The target was a bacterial protein of the Trm112 family, and the sequence used may be a single domain of it. Its binding site combined two short helices and neighbouring loops, with exposed hydrophobic side chains and backbone bordered by charged residues.

Target sequence: MIDKELLEILACPETKEPVHLAEQSLVDELNARIERGEVLNRGGEKVEKTMDGGLVREDRAFLYRIEEDIPIMLIDEAVPLKDLGLQETDATSQ

Starting design, a helical minibinder of 83 residues: PSSLKDEVEDEFEEVAKEVEDKPHFKNLYKKLYKSFQINIKRIEKEEEEDDKDEKKERQIESLFENMILWLNRFKKLIKKKLQ

Structure prediction before any mutation:
């Protein structure tokens, strides 16, 4: 698992904004969609492997996947949560 | 671009020396370094998708800039925790 101290160090590679661990419900939903082949990254490539967790920008626009405790912090590999309708779906408004 | 790579390598070396005798921070260092190595390799693997070398260079430069930020934050974290 990603250390809390590591989270204080990490930042979005595009904007340098802080990132936070994704809620388990978001990870579970994204993994389900990944298994159905429904997730494209920013580079337009299909995400083929389920993830162990995710790092979400403060604005929840993008998620960076964590594989085997290694954050994949590449702009083109980010998962755009808006396109999946997940930017605000984990909020209490739903 | 080569000067930014040298800067990243210098910063990794500096932090490595700082945490050599601090097992907790050495473990964090290893994770950062491994993440850096894996992320570089993933950019290089995207040759099938890349239209131009310029796009790949921008991605690498962005990664190097982010690594400098991470290493600076790491050094601050070490100082904060050791006080």
């Amino acid at each position: 698992m990603i250390d809390k101290e590591l989270l204080e160090i990490l930042a979005c590679p595009e904007t340098k904004e802080p990132v936070h661990l994704a809620e388990q419900s978001l990870v579970d939903e994204l993994n389900a969609r990944i298994e159905r082949g429904e997730v494209l990254n920013r580079g337009g490539e299909k995400v083929e492997k389920t993830m162990d967790g995710g790092l979400v920008r403060e604005d929840r626009a993008f998620l960076y996947r964590i594989e085997e405790d290694i954050p994949i912090m590449l702009i083109d590999e980010a998962v755009p949560l808006k396109d999946l309708g997940l930017q605000e779906t984990d909020a209490t408004s739903q | 671009p080569s000067s930014l790579k040298d800067e990243v390598e210098d910063e990794f070396e500096e932090v490595a020396k700082e945490v050599e005798d601090k097992p907790h921070f050495k473990n964090l260092y290893k994770k950062l370094y491994k993440s850096f190595q894996i992320n570089i390799k993933r950019i290089e693997k995207e040759e099938e998708e890349d239209d131009k070398d310029e796009k790949k260079e921008r991605q690498i430069e962005s990664l190097f800039e982010n690594m400098i930020l991470w290493l600076n934050r790491f050094k601050k974290l070490i100082k904060k925790k050791l006080q």

All structures and binding effects were computed, and none was measured. Each trial made substitutions in the best binder so far, called the reference, and was compared with it.

In the first trial, I43L was expected to leave the complex with the target essentially unchanged. Both isoleucine and leucine at this helix 2 position rested against target Leu74, so the contact apparently tolerated either branching pattern.

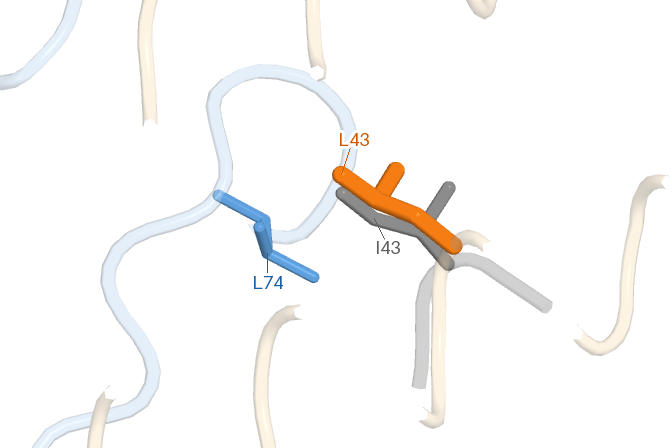
I43L beside target Leu74, with the old side chain in gray, the new one in orange and target residues in blue. Only one of the repeated predictions is pictured each time, with dashes for its possible hydrogen bonds; only those that persist from model to model count as bonds in the text.

Taken together, I38M/K80L appeared binding-neutral in the prediction. Met38 on helix 2 took over the isoleucine's contact with target Ile70. On helix 3, Lys80 had only grazed target Glu8, and leucine made no lasting contact, so little was gained or given up.

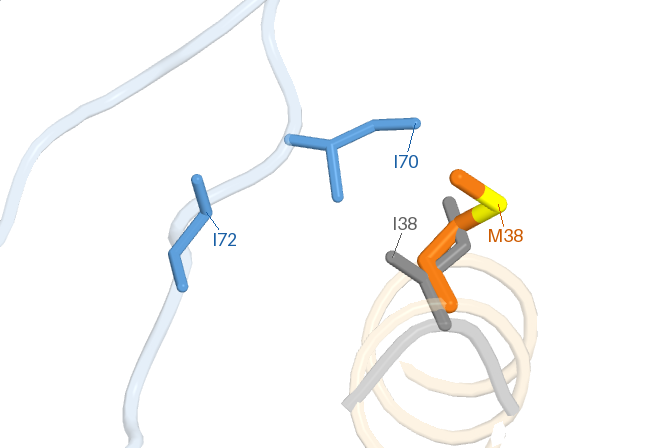
I38M with target Ile70 and Ile72.

The predicted outcome of K80R was no real change in binding. Arginine formed a salt bridge with target Glu8, while a few contacts elsewhere were lost, including the packing of binder Lys81 on target Glu5. An ion pair at the edge of an interface competes with water, which may explain the lack of benefit.

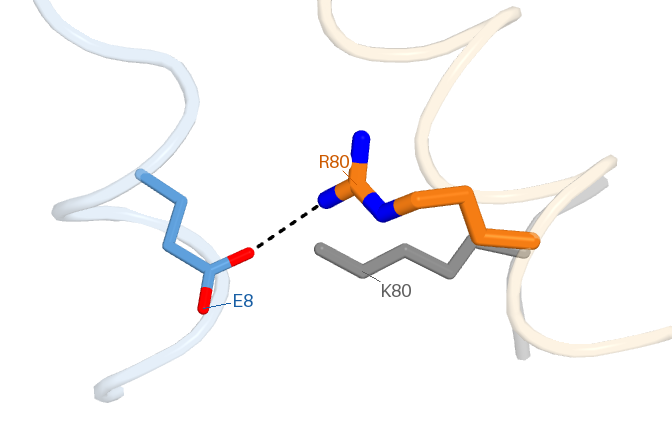
K80R with target Glu8.

K55V was computed to be level with the reference. Lys55 on helix 3 had made only fleeting contact with target Asp76, and valine made no steady contact at all. The lysine had probably contributed little.

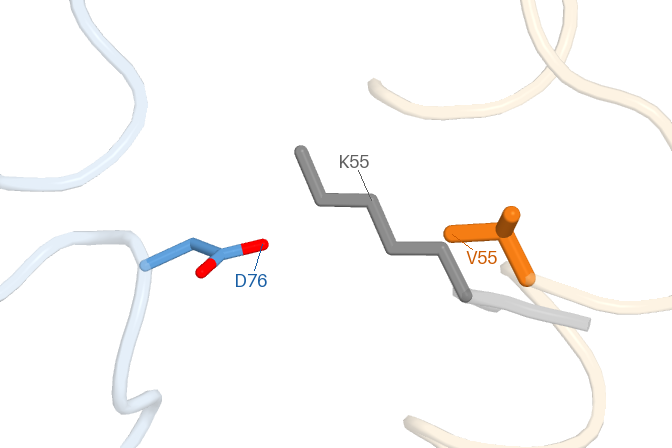
K55V with target Asp76.

Given K31L/R42D/K80R, the variant was expected to roughly equal the reference. Arg42 on helix 2 had paired with target Glu77 but sat near the like charge of target Arg65. Aspartate reversed this, pairing with Arg65 and sitting near Glu77, so either charge met both a partner and a repulsion. It also touched target Leu74 instead of Ile72. Position 31 remained marginal as leucine, and Arg80 again bridged to target Glu8.

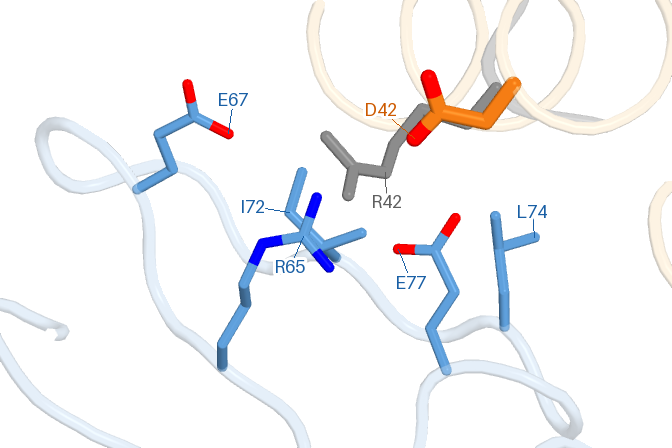
R42D with target Arg65, Glu67, Ile72, Leu74 and Glu77.

L32H/R42F was expected to weaken the complex. His32 on helix 2 leaned on target Leu6, where leucine had only brushed Leu6, Ile9 and Leu10. Phe42 kept the contact with target Ile72 but gave up the Glu77 salt bridge, and binder Arg73 lost its hydrogen bond to the target backbone at Ile9. A polar ring among hydrophobic residues or an ill-fitting phenyl ring could each have been responsible, as neither was tried alone.

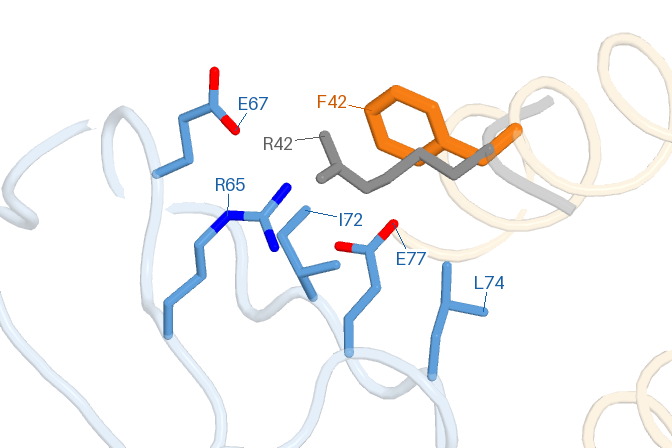
R42F with target Arg65, Glu67, Ile72, Leu74 and Glu77.

Taken on its own, S35A appeared to favor binding in the model, and it entered the reference. Ser35 on helix 2 had lain against target Pro71 and hydrogen-bonded to its backbone, and alanine kept only the packing. The contacts alone did not explain the gain. Alanine is the better helix former and is cheaper to bury than a hydroxyl, which may have outweighed the lost bond.

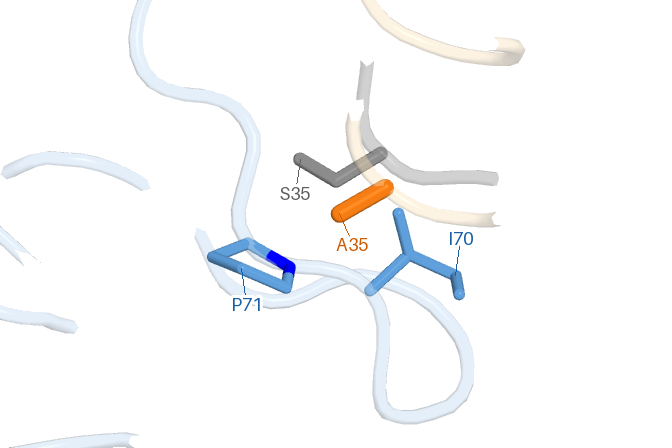
S35A with target Ile70 and Pro71.

The computed outcome of L69M was no appreciable change in binding. Methionine lay against target Lys16 from helix 3, as leucine had. Nearby hydrogen bonds to the target backbone were rearranged or lost, with no evident net effect.

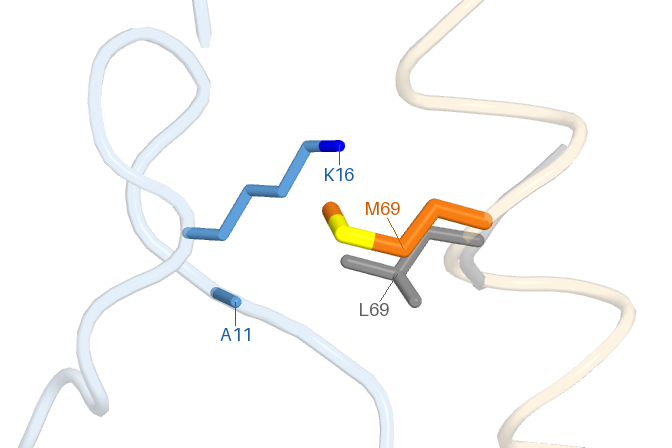
L69M with target Ala11 and Lys16.

E65Y was likewise predicted to be on a par with the reference. Binder Glu65 on helix 3 had hardly reached target Lys16, and tyrosine found no steady partner, suggesting that this position lay outside the working interface.

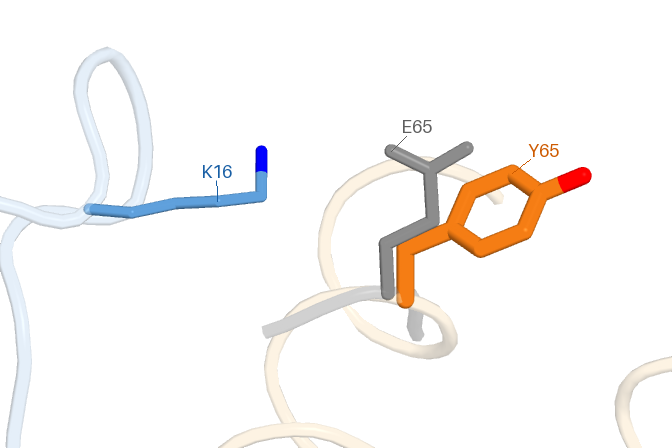
E65Y with target Lys16.

Given K34R/L69Y, the variant was expected to surpass the reference, and both substitutions were carried forward. Arg34 on helix 2 kept the lysine's contact with target Ile70, and Tyr69 kept the leucine's contact with target Lys16. The differences lay nearby. Binder Asn66 exchanged its hydrogen bond to the target backbone at Ala11 for bonds to the Pro13 backbone and Lys16, and binder Trp70 now bonded to Ala11. A broad ring may have settled better against this loop, but the gain could not be assigned to either substitution.

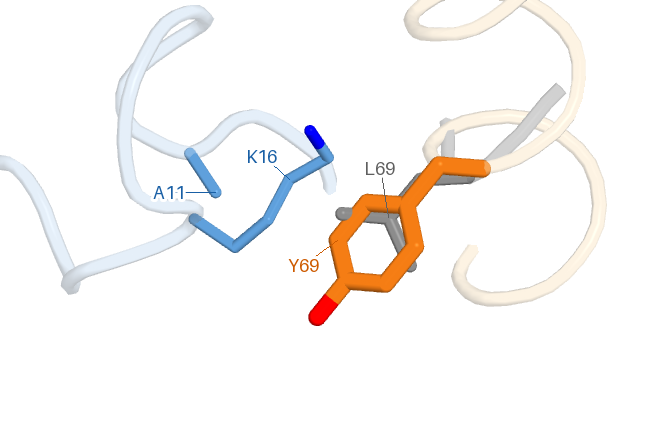
L69Y with target Ala11 and Lys16.

E46K was expected to strengthen the complex and was retained. Binder Glu46, in the loop after helix 2, had sat close to the like charge of target Glu77. Lysine lay against Glu77 and formed a salt bridge with it. The likely reason for the gain was that one substitution both removed a repulsion and added an attraction.

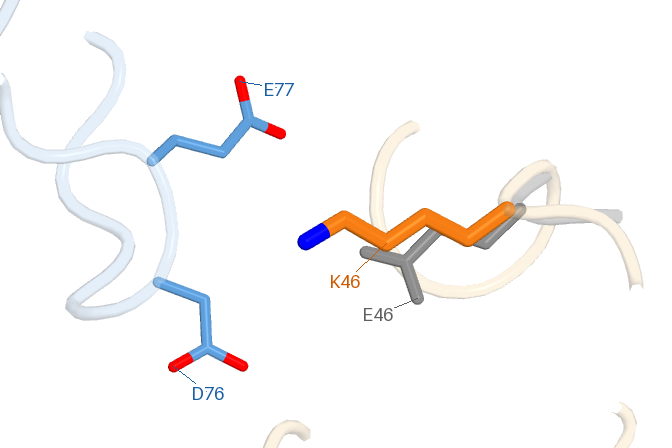
E46K with target Asp76 and Glu77.

By itself, F74Y appeared to disfavor binding in the prediction. Both rings at this helix 3 position covered target Ile9, so the contacts showed no cause. The added hydroxyl found no hydrogen-bond partner on the target and may have been costly in hydrophobic surroundings.

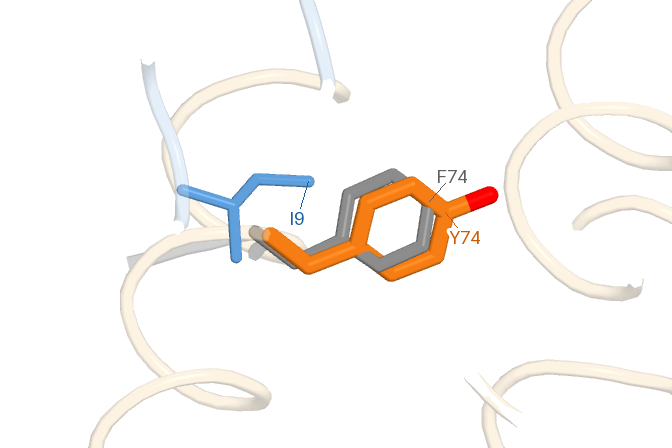
F74Y with target Ile9.

The modelled outcome of W70R was a loss of binding. Trp70 on helix 3 had contacted target Ile9, Leu10, Pro13 and Met73 and hydrogen-bonded to the Ala11 backbone. Arginine kept all of this except Pro13, but the hydrogen bonds from binder Asn66 to target Lys16 and from binder Arg73 to the Ile9 backbone disappeared. A flexible, charged side chain was probably a poor match for this largely nonpolar pocket.

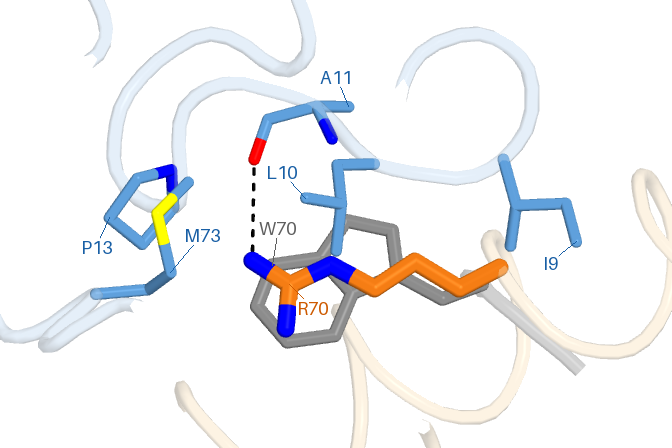
W70R with target Ile9, Leu10, Ala11, Pro13 and Met73.

R42I/K55R/W70H was a predicted improvement and became the reference. Ile42 gave up the arginine's salt bridges with target Glu67 and Glu77, escaped the repulsion from Arg65, and nestled against Ile72, Leu74 and Glu77. Arg55 formed a salt bridge with target Asp76, which lysine had scarcely reached. His70 no longer touched target Pro13 or Met73, but lay against Ile9, Leu10 and Ala11 and kept the backbone hydrogen bond, using a ring that is usually uncharged. Binder Lys46 also gained a salt bridge with target Glu45. This trial alone could not apportion the credit.

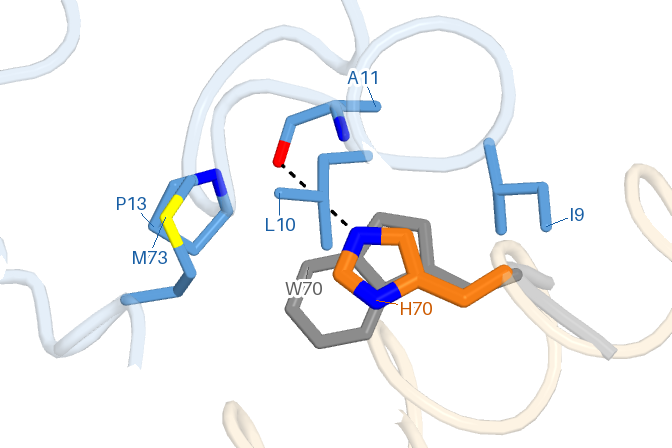
W70H with target Ile9, Leu10, Ala11, Pro13 and Met73.

Given the reversion I42R, the variant was expected to fall short of the reference. Arginine recovered its salt bridges with target Glu67 and Glu77 and still touched Ile72 and Leu74, but again sat near Arg65. This isolated isoleucine as the preferred residue in this background. A compact aliphatic side chain apparently suited a hydrophobic patch ringed by both charges. The earlier loss with L32H/R42F cautioned against assuming that any hydrophobic residue would do.

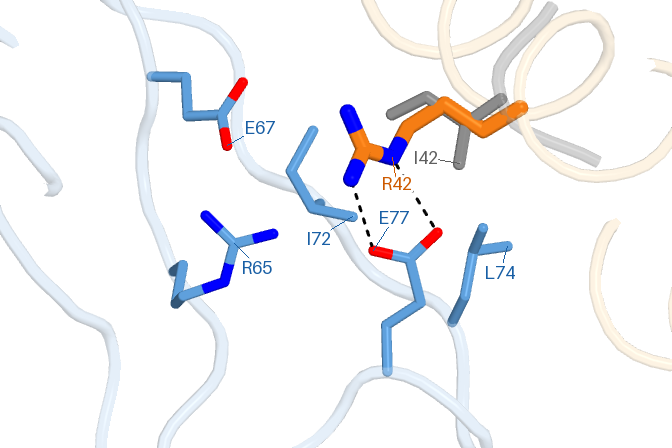
I42R with target Arg65, Glu67, Ile72, Leu74 and Glu77.

I38Y was expected to leave the complex about as it was. Tyrosine kept the contact with target Ile70, extended to Ile72 and Glu67, and hydrogen-bonded to Glu67. The extra contacts brought no computed advantage, and position 38 appeared permissive, as it had with methionine.

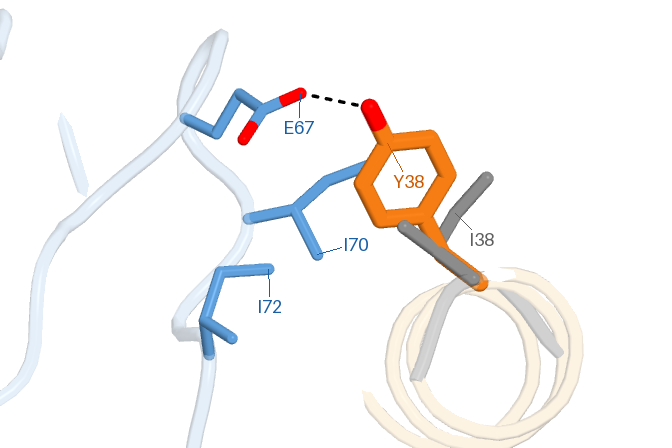
I38Y with target Glu67, Ile70 and Ile72.

The best design overall was the one produced by R42I/K55R/W70H, carrying K34R/S35A/R42I/E46K/K55R/L69Y/W70H relative to the start. It was predicted to bind far better than the starting design, and its interface was modelled with confidence.

Final sequence: PSSLKDEVEDEFEEVAKEVEDKPHFKNLYKKLYRAFQINIKIIEKKEEEDDKDERKERQIESLFENMIYHLNRFKKLIKKKLQ

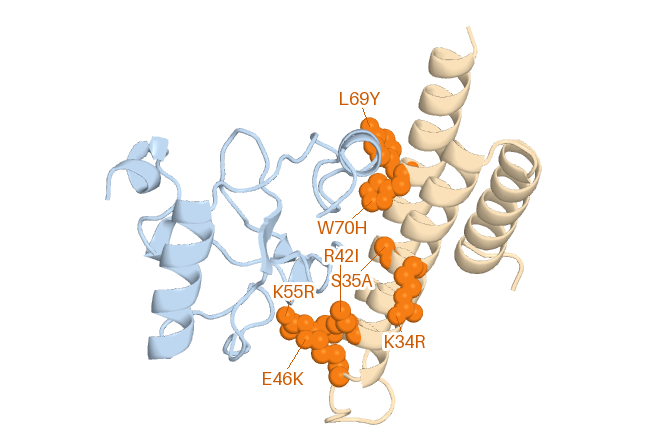
The whole final complex, with the target in pale blue, the binder in pale orange and side chains that differ from the start as orange spheres.

The predictions favored a binder that covered two hydrophobic areas of the target. Along the target loop from Ile70 to Leu74, they favored alanine at binder position 35 against Pro71 and isoleucine at 42 against Ile72 and Leu74. Binder Asn39, never varied, hydrogen-bonded to the backbone there, while positions 38 and 43 tolerated the other large, mostly nonpolar residues tried. Around target Ile9 to Ala11, the predictions favored phenylalanine at binder position 74 and a ring able to donate a backbone hydrogen bond at 70, with binder Asn66 and Arg73 supplying further backbone bonds. At the acidic edge of the site, they favored lysine at 46, facing target Glu45 and Glu77. Binder Arg34, Arg55, Tyr69 and His70 came in with improved combinations, but their individual worth remained unknown.

The predictions argued against an acid at binder position 46, arginine at 42 or 70, a hydroxyl at 35 or 74, and the L32H/R42F pair. Extra contacts at the rim, such as the salt bridge from binder position 80 to target Glu8, brought no predicted gain.